# Reading a Helical Minibinder Interface on a DUF2958 Domain-Containing Protein

The target is a DUF2958 domain-containing protein, and the binder is a 69-residue helical minibinder. Their sequences are as follows.

Target sequence: MTRGAAPVLLWCRKTASQGGCVMALLTEEIKKSLPALYSQEENKAPLARARFIDSLGDWSWYAIEFDGDNLFFGLVLGFERELGYFTLSEFEEVNQKAGFDRIQLDPDFTPVSVHEIQR

Starting binder sequence: MEEIIKEFLENFSPKEKEIFEKYFKEMESASIEEKKEILRKIRKKAKKSISVMKAGRIYQKFLDYLDSL

Modelled complex:
């Protein structure tokens, strides 16, 4: 199993060894930066700390809170601009069914107030 | 339509189903344009109990059905 003999699994091997977080949808840095669910309820201008993008469609997700495992709360730009819940496992299911990284973590995103995110 | 309604309602408790069933009952006599607006309200209420993404996907199934008529 040389580096060139099985290239299709090289990426997944490294990702799986770290609980599926490092080069996939959620980095350890972002996970540590996200406050717990409900912690930002009294914050009138909470920060979005991660952005996920549908590479084939118009949807995007901005994470504000995370339960440490699977459940996000944040801003979703879908049919409308709205706050709500979404999950890491939903993103993983989309990517698994697609056979490629359809949903992607935006690597260049820096934290911004939810109010600065339009549309 | 009935299959999409069944798929939607399976995500909710019996108390929540009762709320949504009233909306679906209202849709029976509505025009296609009115049906789409009622479905938008259903989606917005559903996102309080299920993920925005799941609510949106089922909503799109309803819209695709109505556009096929």

All structures and outcomes here are computed, not measured: each effect on binding is judged from how a structure prediction model rates the interface. Whether any of these designs binds in reality is unknown.

The site on the target combines a strand surface (W61, V76 and E82 to T87), a neighboring helix (E90, F91, V94) and loop residues W59, F79 and E80. It is both greasy and acidic: aromatic rings lie close to the carboxylates of E80, E82 and E90.

The starting binder meets it with two helices and the loop between them. On helix 3, R40, R43 and K44 form salt bridges with target E80, and R43 also pairs with E82 and lies against F79. K47 rests on E82 and hydrogen-bonds to the backbone of L83. In the loop, S51 hydrogen-bonds to E90. On helix 4, V52 covers V76, E82 and G84 and makes a backbone-to-backbone hydrogen bond with Y85, M53 sits against W61, E90 and F91, and Y59 and Q60 both lie against F79.

Each trial below changes the reference, meaning the best design so far. At the outset, that is the starting binder.

## Trial 1: K44N + M53K

The substitutions are K44N on helix 3 and M53K on helix 4. Together they make the modelled interaction much weaker, and the reference is unchanged. K44 had bridged target E80, while M53 had covered W61, E90 and F91. The model finds no reliable placement for the variant, so its new contacts cannot be read. A likely reason is that one change removes a positive charge facing an acid and the other puts a charge among aromatic rings, but the pair does not show which matters more.

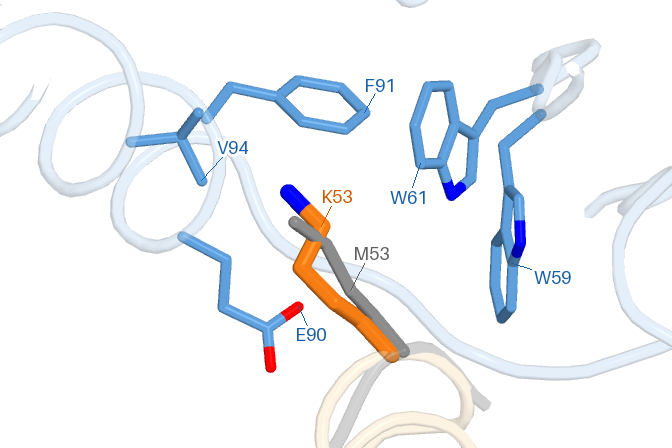
Close-up of M53K, with the old side chain gray, the new one orange and target residues W59, W61, E90, F91 and V94 blue; the variant is laid onto the earlier design's pose. The close-ups each come from a single predicted structure, whose polar contacts are dashed; the discussion ignores those that don't recur across predictions.

## Trial 2: G56H

G56H adds an imidazole ring to helix 4, where glycine only grazes target W59 and F79. The calculation scores it level with the reference, which stays in place. H56 now lies against both aromatics, and K47 gains a salt bridge with E80. In exchange, R43 loses its bridge to E82, M53 leaves W61 and Q60 leaves F79. These gains and losses may roughly cancel.

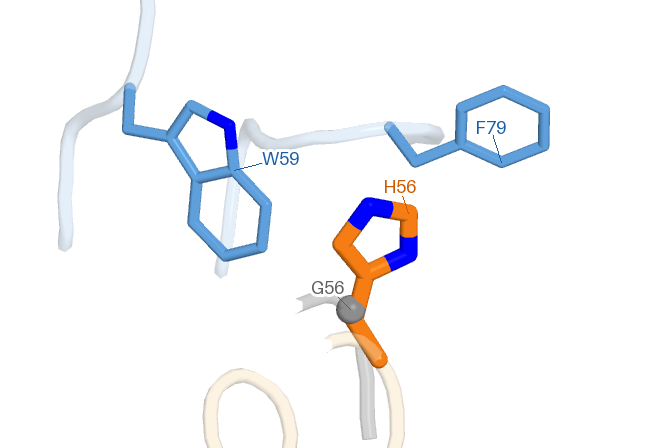
Close-up of G56H beside target residues W59 and F79.

## Trial 3: R43Y

R43Y replaces a helix 3 arginine with tyrosine. The substitution is disfavored by the calculation, so R43 remains. In the reference, R43 lies against target F79 and bridges both E80 and E82. Tyrosine could in principle offer an aromatic surface to F79, but it carries no positive charge for the two acids, which probably accounts for the loss. The predicted placement is too uncertain to show what Y43 touches.

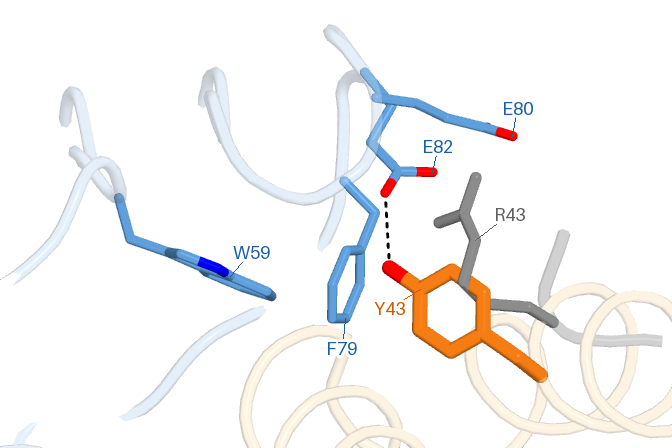
Close-up of R43Y near target residues W59, F79, E80 and E82, with the variant in its own predicted pose.

## Trial 4: R43H

At the same position, R43H leaves the modelled interaction about as strong as before, and the reference does not change. The binder settles in a different pose, in which H43 hydrogen-bonds to target E82 but no longer bridges E80 or rests on F79. Histidine is polar and can carry a positive charge, so it may suit this acidic patch better than tyrosine does. Because the pose shifts, the comparison is not a clean swap of one side chain.

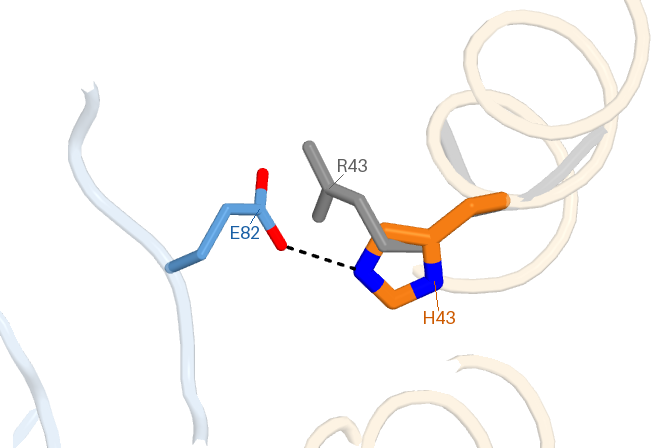
Close-up of R43H near target residue E82, with the old binder laid onto the new pose.

## Trial 5: R40N + S51R

R40N shortens and neutralizes a helix 3 side chain, while S51R places a long, charged one in the loop. The pair is predicted to bind far more weakly, and neither change is kept. R40 had bridged target E80 and S51 had hydrogen-bonded to E90. With no dependable pose, the replacements' contacts are unknown. Losing the charge opposite E80 plausibly hurts, as may the bulk of arginine in place of small serine, but the two effects cannot be separated here.

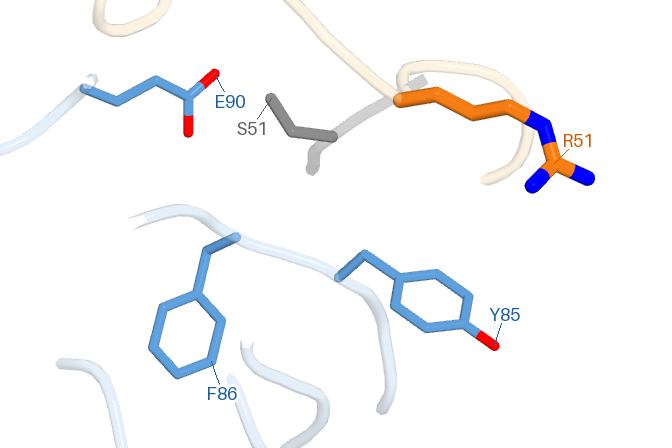
Close-up of S51R near target residues Y85, F86 and E90, with the variant laid onto the earlier design's pose.

## Trial 6: G56Y

G56Y puts a large aromatic side chain where G56 lightly touches target W59 and F79. The modelled interaction gets weaker, and glycine stays in the reference. Aromatic neighbors might seem to invite a tyrosine, yet the model cannot place the variant with confidence. Size is the probable difficulty: tyrosine is bulkier than the histidine that held level at this position.

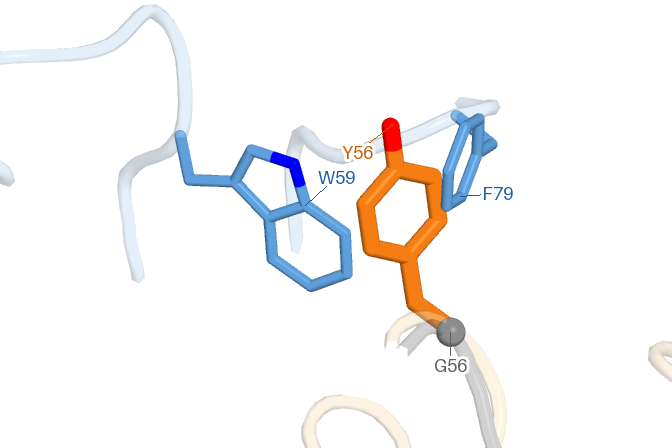
Close-up of G56Y near target residues W59 and F79, with the variant laid onto the earlier design's pose.

## Trial 7: K36E

K36E reverses a charge on helix 3. The calculation disfavors it, and K36 is retained. This lysine has no lasting contact with the target, and the variant has no trustworthy pose, so the contacts do not explain the result. One possibility is that a negative charge on this helix sits less well with an acid-rich target surface, even from a distance.

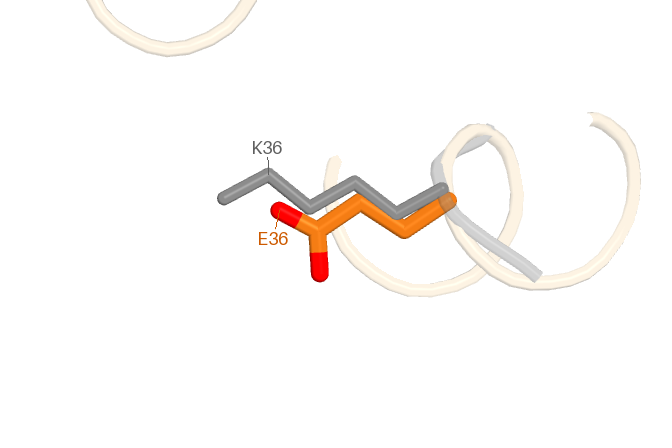
Close-up of K36E, with no target residue close enough to be drawn.

## Trial 8: Y59I

Y59I exchanges an aromatic residue on helix 4 for a branched aliphatic one. Its predicted binding is weaker than the reference's, so Y59 stays. Tyrosine lies against target F79, and isoleucine, though hydrophobic, has no ring to set against that phenylalanine. This loss of aromatic surface is a reasonable explanation, though the model offers no firm pose in which to check it.

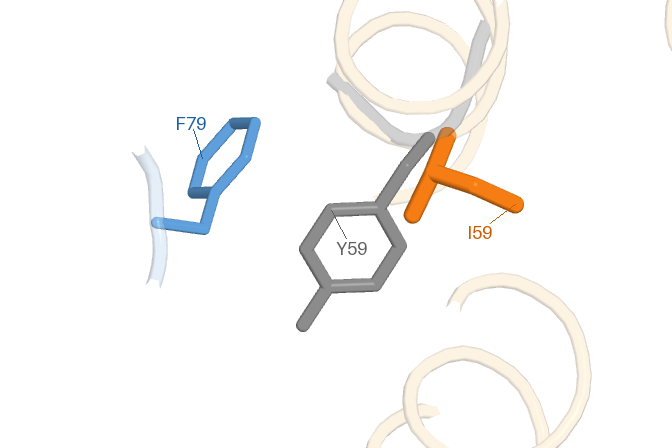
Close-up of Y59I near target residue F79, with the variant laid onto the earlier design's pose.

## Trial 9: Q60G

Q60G strips the side chain from a helix 4 residue next to Y59. The modelled interaction weakens, and the reference keeps its glutamine. Q60 also rests against target F79, and glycine has no side chain with which to do so. Glycine also tends to loosen helices, so the cost may lie in the binder's own fold as much as in the lost contact. The variant's pose is not predicted confidently.

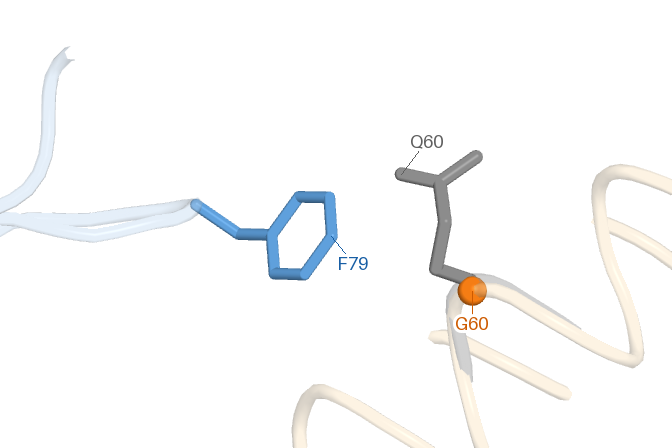
Close-up of Q60G near target residue F79, with the variant laid onto the earlier design's pose.

## Trial 10: R43Y + Y59V

This trial combines R43Y on helix 3 with Y59V on helix 4. The calculation strongly disfavors the pair, and both original residues remain. R43 and Y59 both lie against target F79, and R43 also bridges E80 and E82. The variant therefore gives up a positive charge and an aromatic ring in the same neighborhood, a likely source of the large drop. R43Y was already unfavorable alone; Y59V is not tested separately, and no confident pose is available.

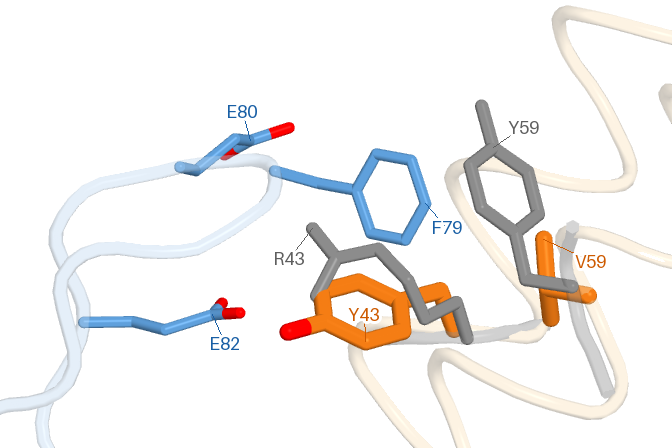
Close-up of R43Y and Y59V near target residues F79, E80 and E82, with the variant laid onto the earlier design's pose.

## Trial 11: K54E + G56A

Both substitutions are on helix 4: K54E reverses a charge, and G56A adds a single methyl group. The modelled interaction gets much stronger, and the pair becomes part of the reference. A56 now lies against target W59 and F79, which glycine only brushed, while residue 54 makes just a marginal contact with E90 before and after. On helix 3, K44 adds a bridge to E82. Alanine's small hydrophobic side chain may suit the spot, but the trial does not divide the credit between the two changes.

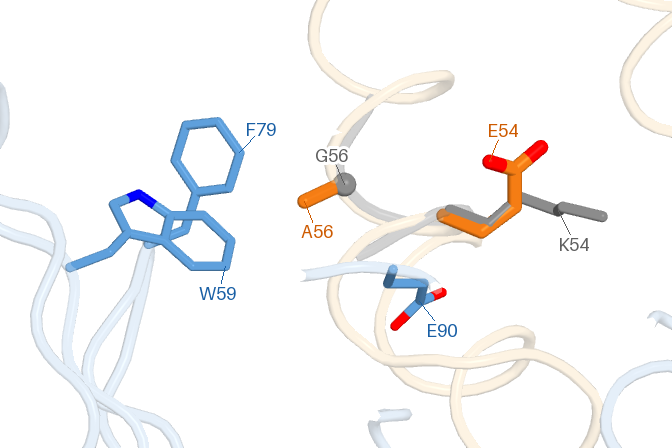
Close-up of G56A and K54E near target residues W59, F79 and E90, with the old binder laid onto the new pose.

## Trial 12: R40D

R40D turns a positive residue on helix 3 negative. The predicted interaction becomes far weaker, so R40 stays. Its salt bridge with target E80 disappears, and D40 holds no lasting contact. K44 loses its bridges to E80 and E82; K47 picks up bridges to both but gives up its hydrogen bond to the backbone of L83. The simplest inference is repulsion, since aspartate brings a negative charge toward an acidic surface.

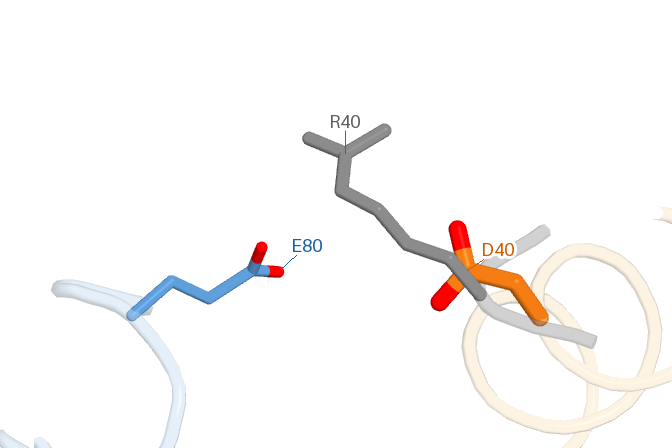
Close-up of R40D near target residue E80.

## Trial 13: S51T

S51T adds a methyl group in the loop while keeping the hydroxyl. The calculation favors it, and T51 joins the reference alongside E54 and A56. The hydrogen bond to target E90 survives, and the side chain now also rests against Y85, F86 and E90. Threonine probably helps by adding a little contact surface without giving up the polar group.

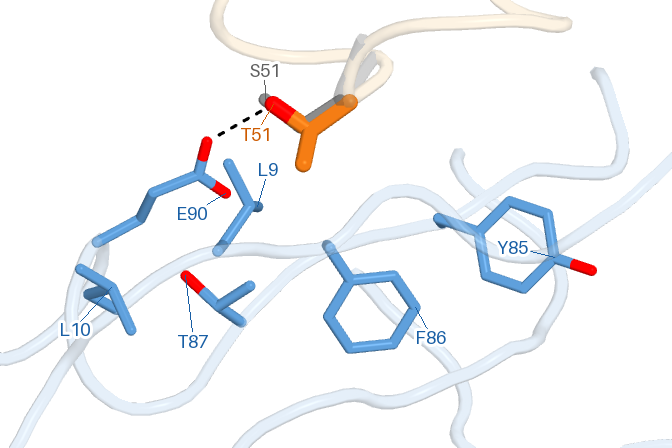
Close-up of S51T near target residues L9, L10, Y85, F86, T87 and E90.

## Trial 14: T51W

T51W replaces that threonine with the largest natural side chain. The modelled interaction is much weaker, and T51 is kept. Threonine had combined a hydrogen bond to target E90 with contacts to Y85, F86 and E90. Tryptophan is probably too large for a place that accepts a small residue. No settled pose emerges to show where the ring would go.

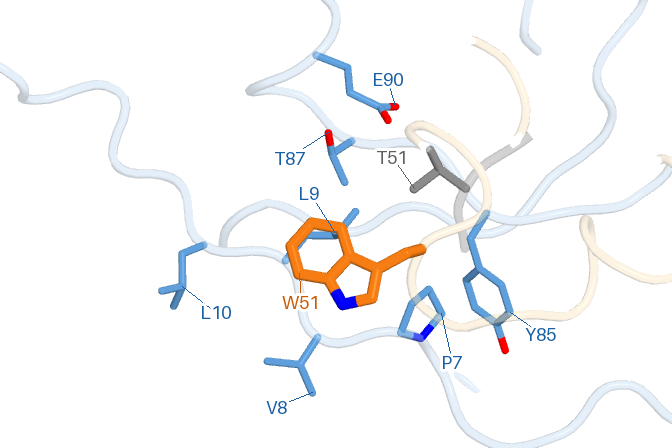
Close-up of T51W near target residues P7, V8, L9, L10, Y85, T87 and E90, with the variant laid onto the earlier design's pose.

## Trial 15: R40K

R40K preserves the positive charge on helix 3 but changes the group that carries it. Even so, predicted binding weakens, and arginine remains in the reference. R40 bridges target E80, whereas K40 makes no lasting contact. Charge alone therefore seems insufficient here; arginine's larger charged group may be better able to hold the acid.

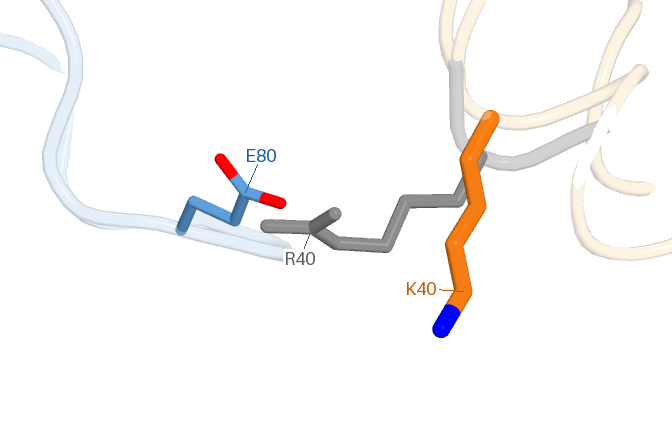
Close-up of R40K near target residue E80.

## Trial 16: K47I

K47I replaces a charged helix 3 residue with a hydrophobic one. The modelled interaction gets stronger, and I47 enters the reference. The hydrogen bond to the backbone of target L83 is lost, while contact with E82 persists. The listed contacts alone would not predict a gain. Perhaps isoleucine avoids the cost of partly burying a charged amine, but that remains an inference.

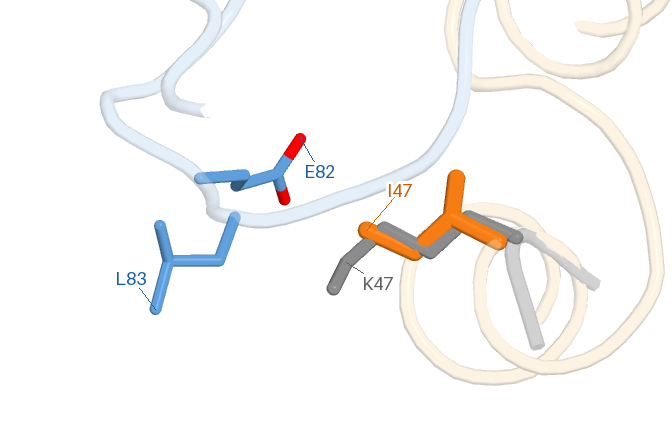
Close-up of K47I near target residues E82 and L83.

## Trial 17: K44S + T51S

K44S shortens and neutralizes a helix 3 lysine, and T51S returns the loop residue to serine. The pair is disfavored by the calculation, leaving K44 and T51 in place. K44 had bridged target E80 and E82, but S44 only skims E82. S51 keeps the hydrogen bond to E90 without threonine's contacts to Y85 and F86. Lost charge and lost methyl surface could both contribute, in proportions this trial cannot reveal.

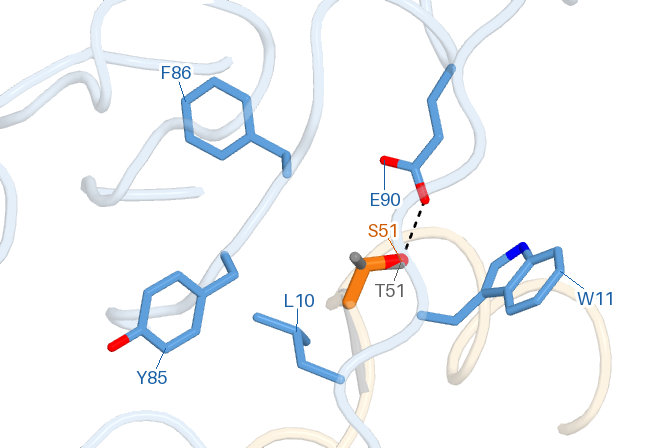
Close-up of T51S near target residues L10, W11, Y85, F86 and E90, with the old binder laid onto the new pose.

## Trial 18: Y59W

Y59W swaps one aromatic residue on helix 4 for a larger one. The modelled interaction weakens, so tyrosine stays. The new tryptophan still lies against target F79, and the binder's V52 gains contact with the target's own W59. The contacts thus give no clear reason for the loss; the extra bulk may fit less comfortably.

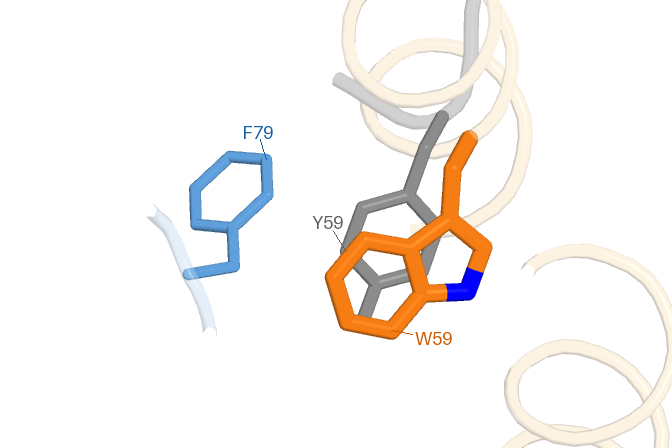
Close-up of Y59W near target residue F79.

## Trial 19: R43L

R43L substitutes a neutral, aliphatic side chain for the helix 3 arginine. Predicted binding falls sharply, and R43 is retained. Its bridges to target E80 and E82 and its contact with F79 all vanish, with L43 finding no stable partner. K44 moves against E82, which does not make up the difference. Leucine's lack of charge beside two acids is the likely problem.

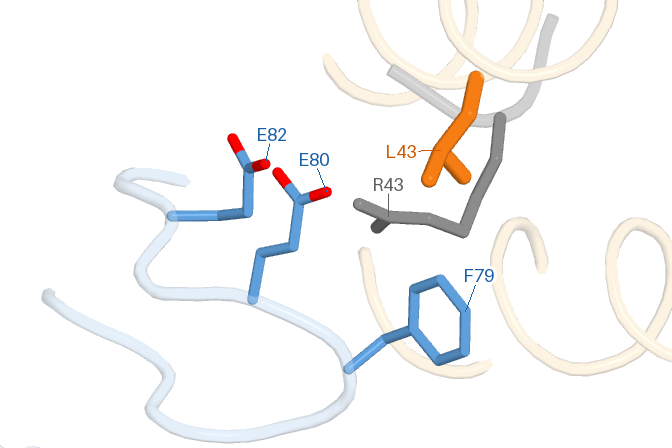
Close-up of R43L near target residues F79, E80 and E82.

## The final design

The best design overall is the reference left after the last trial. It carries K47I, S51T, K54E and G56A, and its modelled interaction is far stronger than the starting binder's.

Final binder sequence: MEEIIKEFLENFSPKEKEIFEKYFKEMESASIEEKKEILRKIRKKAIKSITVMEAARIYQKFLDYLDSL

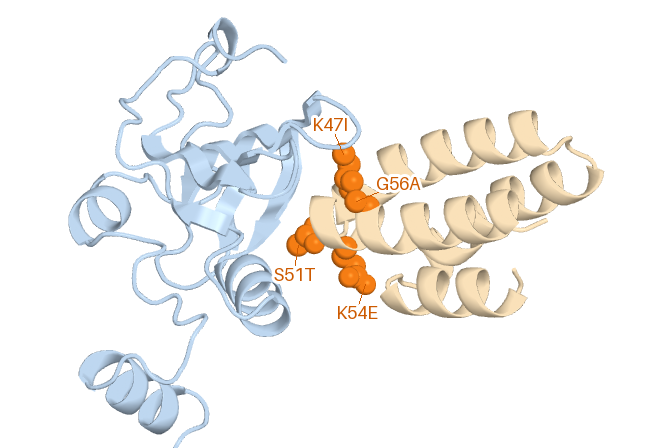
The whole final complex, with the target pale blue, the binder pale orange and the side chains that differ from the start shown as orange spheres.

## What this target wants from a binder

The predictions favor a positively charged helix 3 facing target E80 and E82. Position 40 calls for arginine: lysine is weaker despite its charge, and aspartate is much worse. Position 43 also favors arginine, with histidine about equal in a shifted pose and tyrosine or leucine unfavorable. K44 bridges the same acids, but it was replaced only in pairs, so its own importance is less certain. Positive charge is not needed everywhere on this helix, since isoleucine is preferred to lysine at position 47.

In the loop, position 51 favors a small residue with a hydroxyl, threonine above serine, to meet E90, Y85 and F86. Tryptophan should be avoided there, and arginine is suspect, having failed alongside another change.

On helix 4, position 59 favors tyrosine against F79 over isoleucine or tryptophan, and Q60 is preferred to glycine. Position 56, near W59 and F79, seems to suit alanine, although that gain came together with K54E; histidine is neutral and tyrosine too much. M53 covers W61 and F91, and a lysine there is doubtful, though it too was tried only in a pair. V52 was never varied, so its contacts suggest a role without proving one.

The broad lesson is to match charge to the acids, keep side chains small where space appears limited, and remember that a contact gained in a model does not guarantee stronger predicted binding.